Designing a nanobody against an HPt domain-containing protein

A tyrosine sits on one helix of the target, an HPt domain-containing protein from Planctomycetota, in a site that mixes hydrophobic side chains with charged ones. This tutorial follows a 116-residue nanobody through a series of mutations as it faces that site. All structures and all gains or losses in binding are computed, and none has been checked by experiment.

Target sequence: MTGTPTKSEPLCSLLGEDPELRDIVELFVEEMAERISSLLDGLNGSDWEGLRRRAHQLKGAAGSYGFPPITDSASRLEEAIRKSHPEGEIRRLVEELVDLCGRAQAAP

Starting nanobody: EVQLVESGGGLVQAGGSLRLSCAASGSLFNVLFMGWYRQAPGKQRVVVASIDKDGDALYSNSVKGRFTISRDNAKNTVYLQMNSLKPEDTAVYYCWLLQDYKSLYWGQGTQVTVSS

Predicted complex (target, then binder):
Amino acid sequence: MTGTPTKSEPLCSLLGEDPELRDIVELFVEEMAERISSLLDGLNGSDWEGLRRRAHQLKGAAGSYGFPPITDSASRLEEAIRKSHPEGEIRRLVEELVDLCGRAQAAP
Amino acid sequence: EVQLVESGGGLVQAGGSLRLSCAASGSLFNVLFMGWYRQAPGKQRVVVASIDKDGDALYSNSVKGRFTISRDNAKNTVYLQMNSLKPEDTAVYYCWLLQDYKSLYWGQGTQVTVSS
Repeated sequence: MTGTPTKSEPLCSLLGEDPELRDIVELFVEEMAERISSLLDGLNGSDWEGLRRRAHQLKGAAGSYGFPPITDSASRLEEAIRKSHPEGEIRRLVEELVDLCGRAQAAP
Repeated sequence: EVQLVESGGGLVQAGGSLRLSCAASGSLFNVLFMGWYRQAPGKQRVVVASIDKDGDALYSNSVKGRFTISRDNAKNTVYLQMNSLKPEDTAVYYCWLLQDYKSLYWGQGTQVTVSS
């Protein structure tokens, strides 16, 4: 039995099974709209250094709050910017990261 | 066996400021977060703020812009600078620490009372 996750499938925190930890993960998830907006503003304003800093911060925070796919996506974005990859690739990576962030939730 | 000791609570007039401290000691390993919850009389405990090992801070909407959380990793201490205090901030404030993704510890609490 195999299944490919849909783009709309929720992304749940590794910490979300523990009721005592859910509150803090939900605080992180509640701030995700602001983080998404900040990433999009950086991309739209061509603020590559600001975008790299946001990706770096999100890489660390997502790891702490139990979202490895977000950490991995943020890391690739940070590296692409650091290495001056083409703008088209950076845009695609921002869009991927924003999609993952928009699907985040504390528990199923 | 981790111990959390809060300090800095007290009575303050509305508009005033307080700084809470919470020192962690004992068998500390892989500390992911430290933070603050509060519980007003007759109400449920609610999250106030948290800070991860890299200094990324989160705040509840009720305190954003007024409270600042910080940590000193060398001392395993977290601080809560509370400015522009309001009577609705009156509560027992509990320090909180998560390590190893599952070991959660709480302090004994410190009372903050904001008078009008």

Residues are numbered sequentially along each chain, not by an antibody scheme. The tyrosine is the target's Y65. At the start, the binder's F33 and L58 rest against it and S50 hydrogen-bonds to it, while the binder's D56 forms a salt bridge with target R35. Each variant is built on, and compared with, the best design so far, called the template. Mutated positions always belong to the binder.

1. What happens with F to E at position 33, in CDR1? Result: the variant is a far poorer predicted binder. F33 lies against target L15, S64 and Y65, whereas with glutamate the nanobody cannot be placed reliably. Burying a charge on this largely nonpolar patch is probably costly.

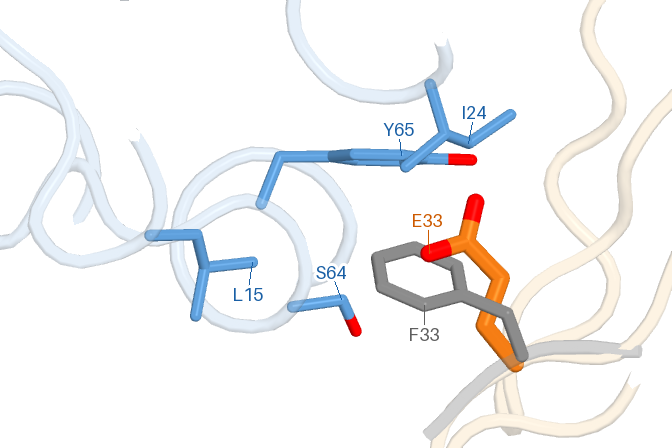
F to E at position 33, overlaid on the template's pose near target L15, I24, S64 and Y65, with the old side chain gray, the new one orange and target residues blue. These views use one predicted model apiece and draw its polar contacts as dashes; the discussion ignores those that don't recur across predictions.

2. What about F to I at position 33? Result: the mutation is predicted to be helpful, and this variant becomes the template. Isoleucine gives up target L15 but keeps S64 and Y65, suggesting that a smaller aliphatic group fits here better than a ring.

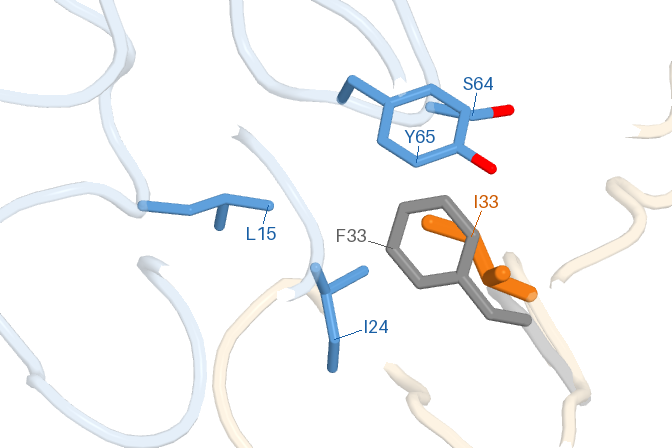
F to I at position 33, with target L15, I24, S64 and Y65.

3. How do D to L at position 54, L to F at position 58 and L to S at position 104 fare together? Result: they are predicted to be harmless but bring no gain, so the template stays. In CDR2, L54 only grazes the target, while F58 keeps target L27, F28, E31 and Y65 and adds R35 and A61. In CDR3, S104 loses the leucine's contacts with target E20, L21 and I24. Gains and losses may cancel.

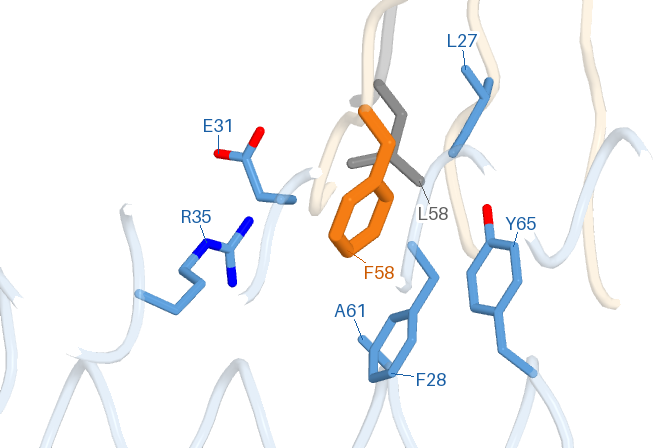
L to F at position 58, with target L27, F28, E31, R35, A61 and Y65.

4. What follows from I to F at position 33, S to M at position 50 and D to Q at position 56? Result: this is a much poorer predicted binder, with no dependable binding arrangement. The mutations remove the hydroxyl that bonds to target Y65 and the charge that pairs with R35, and they restore the less favored ring. Any of these could contribute.

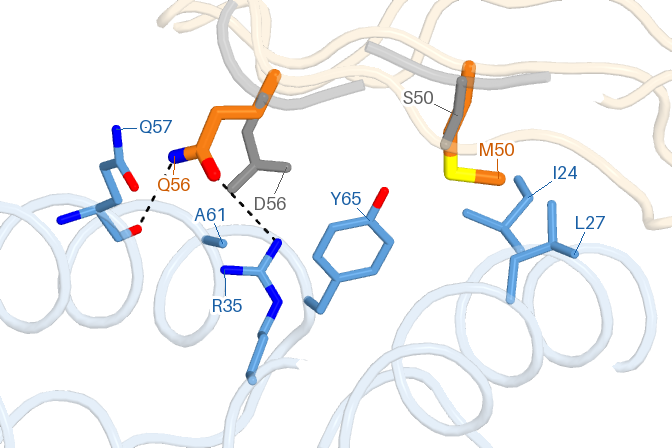
D to Q at position 56 and S to M at position 50, with target I24, L27, R35, Q57, A61 and Y65.

5. What do N to G at position 30, I to L at position 33 and Y to P at position 101 do? Result: they give a better predicted binder, and all three enter the template. Position 30 has no lasting target contact either way, and L33 still meets target S64 and Y65. P101 loses the tyrosine's contact with target L15 and its hydrogen bond to the G63 backbone, but binder K102 takes over L15 and binder W106 reaches target E20. No single mutation can be credited.

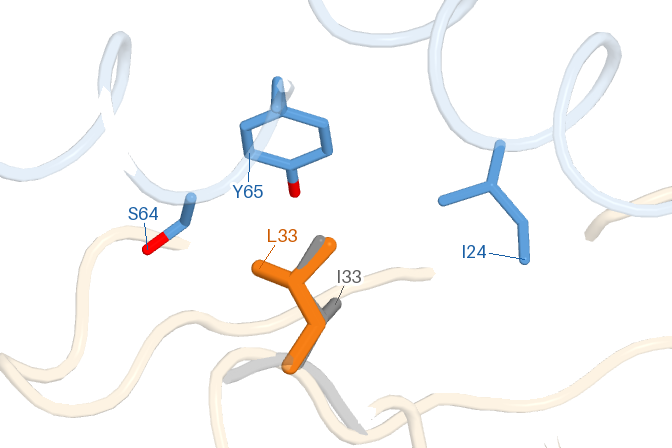
I to L at position 33, with target I24, S64 and Y65.

6. How does the template respond to L to N at position 33, I to R at position 51 and D to I at position 56? Result: the set is predicted to be very harmful. N33 only brushes target S64 and Y65, R51 loses a faint contact with Y65, and I56 trades the R35 salt bridge for contacts with Q57 and A61. Looser packing around Y65 is one plausible cause.

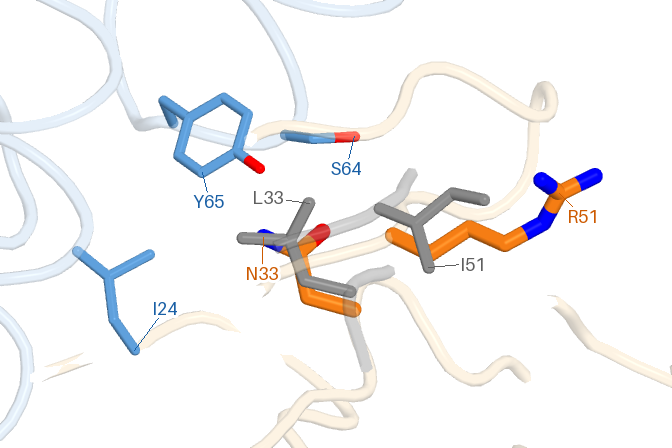
L to N at position 33 and I to R at position 51, with target I24, S64 and Y65.

7. What is the effect of L to S at position 98, in CDR3? Result: the variant is a poorer predicted binder. Leucine rests on target L21, which the short, polar serine no longer holds. Nearby contacts with target L15 and E20 also go, so L98 may help seat the loop.

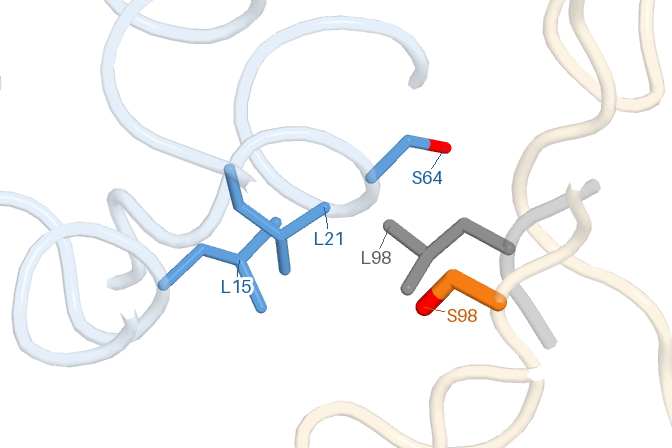
L to S at position 98, with target L15, L21 and S64.

8. What comes of L to F at position 33, L to N at position 58 and L to I at position 104? Result: the combination is predicted to be strongly harmful, and no trustworthy complex emerges. All three leucines contact the target in the template. A polar asparagine facing target L27, F28 and Y65 is a reasonable suspect, though its effect is not isolated.

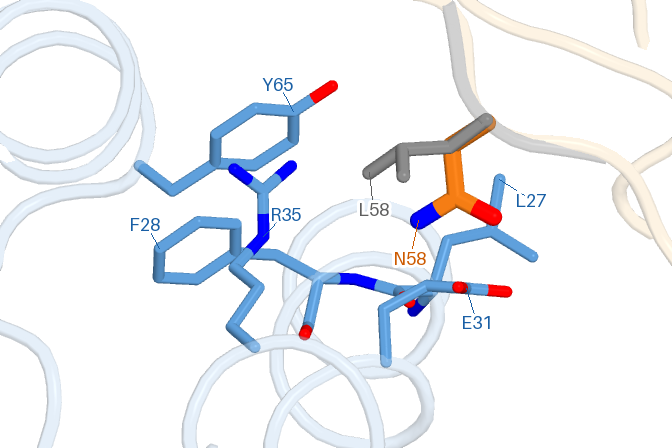
L to N at position 58, overlaid on the template's pose near target L27, F28, E31, R35 and Y65.

9. How does K to Q at position 53, in CDR2, fare? Result: it is predicted to be harmless, and the template keeps its lysine. K53 only skims target G60 and glutamine makes no lasting contact, so little seems to be at stake.

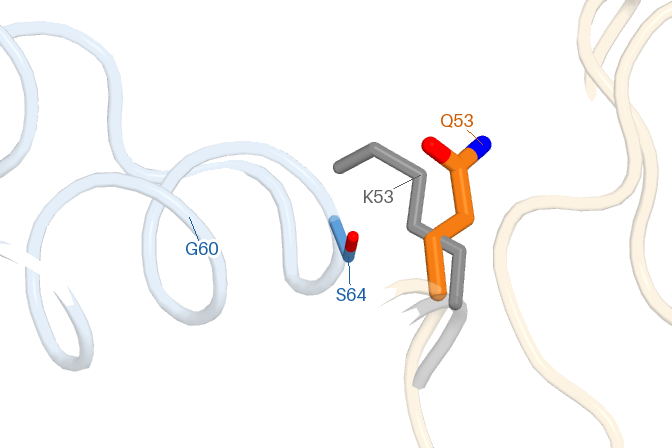
K to Q at position 53, with target G60 and S64.

10. What happens with F to A at position 29, in CDR1? Result: predicted binding is about the same, and the template is unchanged. Neither side chain engages the target, which may be why losing the ring is tolerated.

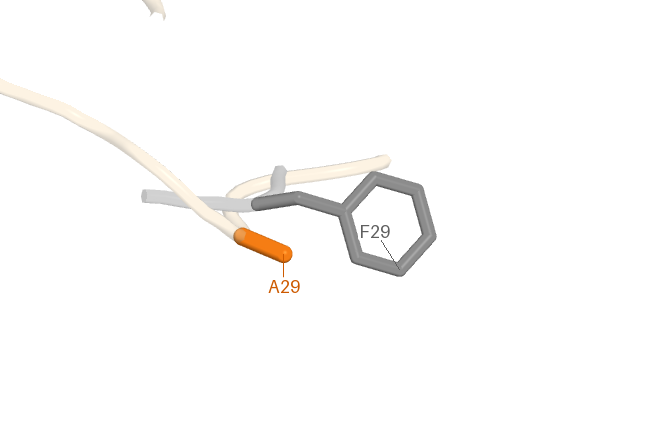
F to A at position 29, with no target residue near enough to draw.

11. What does L to G at position 104 do? Result: the mutation is predicted to be harmful. Glycine has no side chain to cover target E20, L21 and I24, and new contacts from binder S50, W96 and L98 apparently fail to compensate. Serine loses the same contacts in variant 3 without a net cost, perhaps because the accompanying mutations offset it.

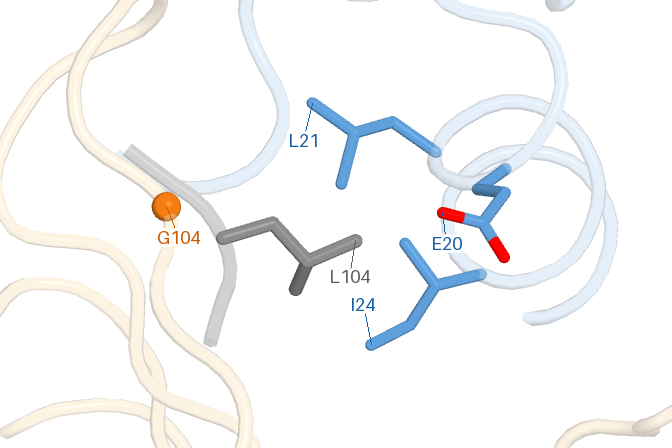
L to G at position 104, with target E20, L21 and I24.

12. What about L to M at position 32, L to E at position 33 and D to R at position 52? Result: this is a far poorer predicted binder that finds no reliable seat on the target. Glutamate again faces target S64 and Y65, echoing variant 1. A long arginine might also crowd target G60 and A61, which D52 only grazes.

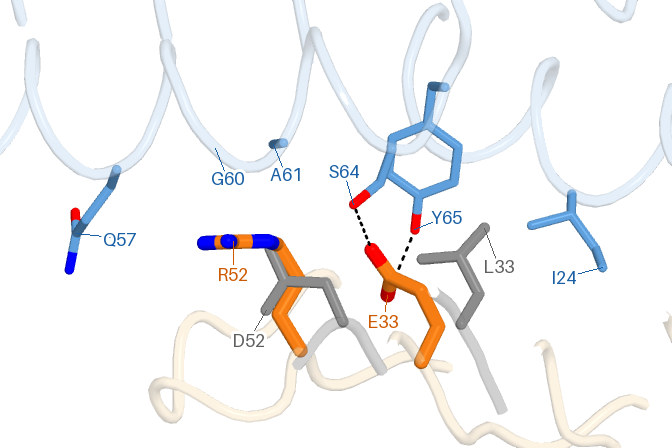
L to E at position 33 and D to R at position 52, with target I24, Q57, G60, A61, S64 and Y65.

13. What is the effect of S to G at position 50, in CDR2? Result: it makes a poorer predicted binder. The hydrogen bond to target Y65 gives way to faint contacts with I24 and Y65. The missing hydroxyl is the likely cause, though added backbone flexibility could also matter.

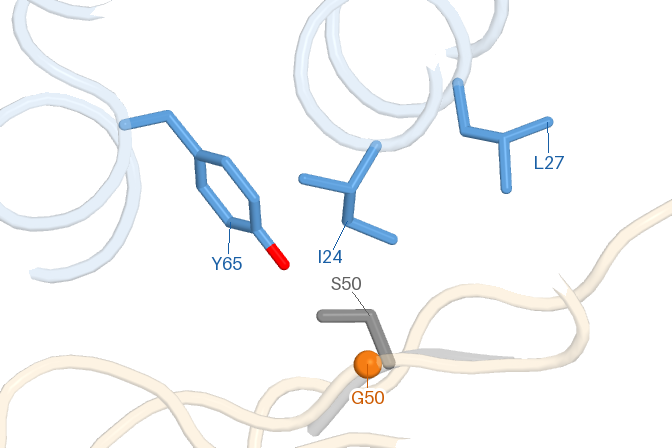
S to G at position 50, with target I24, L27 and Y65.

14. How do I to W at position 51, L to F at position 58 and L to Y at position 104 combine? Result: they are predicted to be very harmful. W51 has no stable target contact, F58 adds target R35, and Y104 leaves I24 but hydrogen-bonds to target D18. Binder K102 and W106 lose their contacts, while P101 gains target L15. These shifts do not readily explain so large a drop.

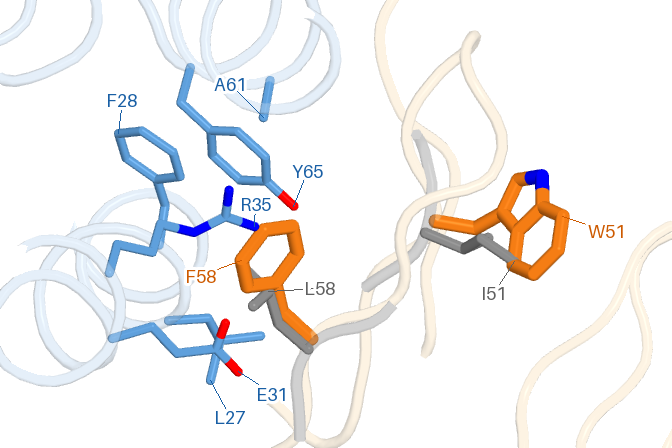
L to F at position 58 and I to W at position 51, with target L27, F28, E31, R35, A61 and Y65.

15. What comes of D to W at position 56, in CDR2? Result: the variant is a better predicted binder and becomes the template. The salt bridge is gone, but tryptophan spreads across the target's F28, R35, Q57, L58 and A61. Binder L32 also settles against target S64, and binder K53 hydrogen-bonds to the backbone of target G60. Covering this broad patch seems to be worth more than the charge pair.

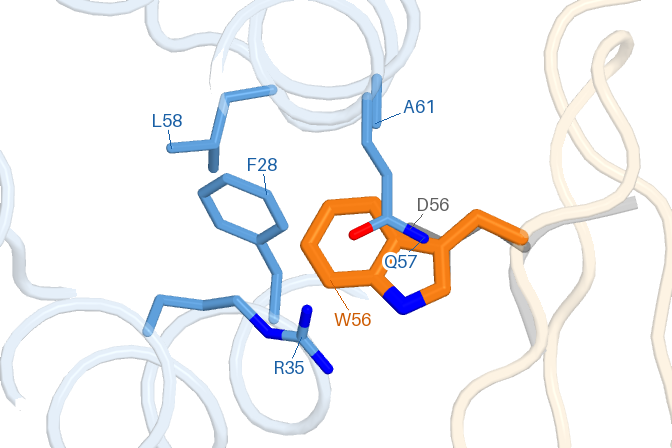
D to W at position 56, with target F28, R35, Q57, L58 and A61.

16. What follows from L to A at position 98? Result: the mutation is predicted to be strongly harmful. In this template L98 only lightly touches target L15, L21 and S64. Yet with alanine those contacts vanish, along with those of binder K53 to target G60, L104 to I24 and W106 to E20. As in variant 7, the leucine appears to support the surrounding interface.

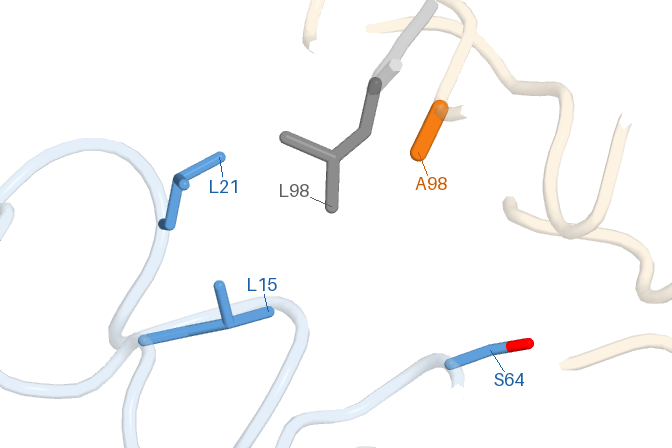
L to A at position 98, with target L15, L21 and S64.

17. What does L to M at position 32, in CDR1, do on its own? Result: it is predicted to be harmless, with no gain, and is not carried forward. Both side chains lie against target S64, consistent with their similar size and nonpolar character.

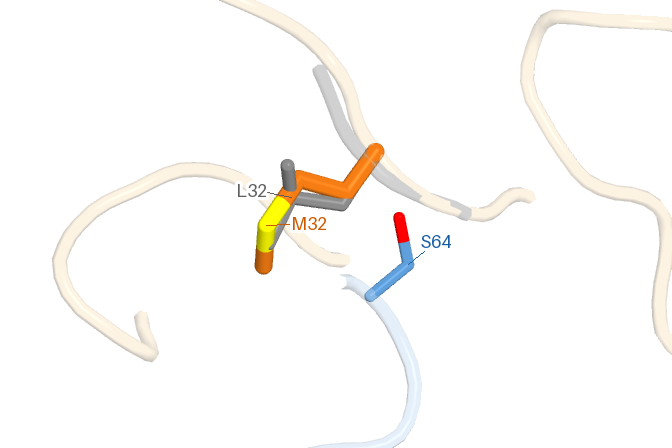
L to M at position 32, with target S64.

The best design overall is variant 15, a far better predicted binder than the starting nanobody, with a confidently modelled interface. It carries N to G at position 30, F to L at position 33, D to W at position 56 and Y to P at position 101.

Final sequence: EVQLVESGGGLVQAGGSLRLSCAASGSLFGVLLMGWYRQAPGKQRVVVASIDKDGWALYSNSVKGRFTISRDNAKNTVYLQMNSLKPEDTAVYYCWLLQDPKSLYWGQGTQVTVSS

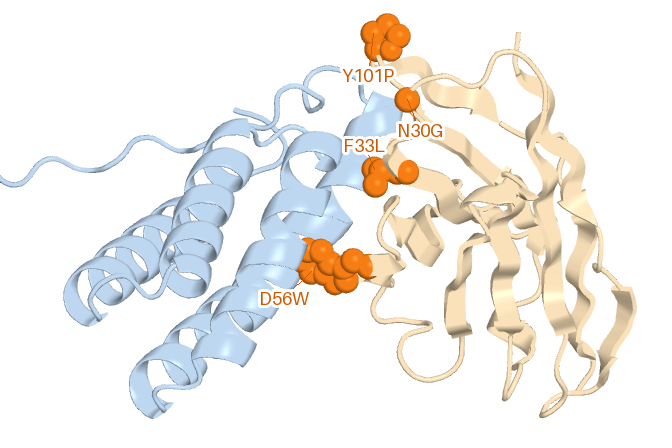
The whole final complex, with the target pale blue, the binder pale orange and the side chains that differ from the start as orange spheres.

The predictions favor a binder that surrounds the target's Y65 with an aliphatic side chain at position 33, a hydrogen-bonding serine at 50 and a hydrophobic residue at 58, although 58 is never changed alone. At binder position 56 they prefer a broad tryptophan to a salt-bridging aspartate. In CDR3 they favor leucines at 98 and 104, near the target helix bearing E20, L21 and I24. Binder positions 29, 32 and 53 tolerate the single mutations tried. The predictions argue against a negative charge at 33 and against trimming 50, 98 or 104 on its own, and, less directly, against polar side chains at 33 and 58.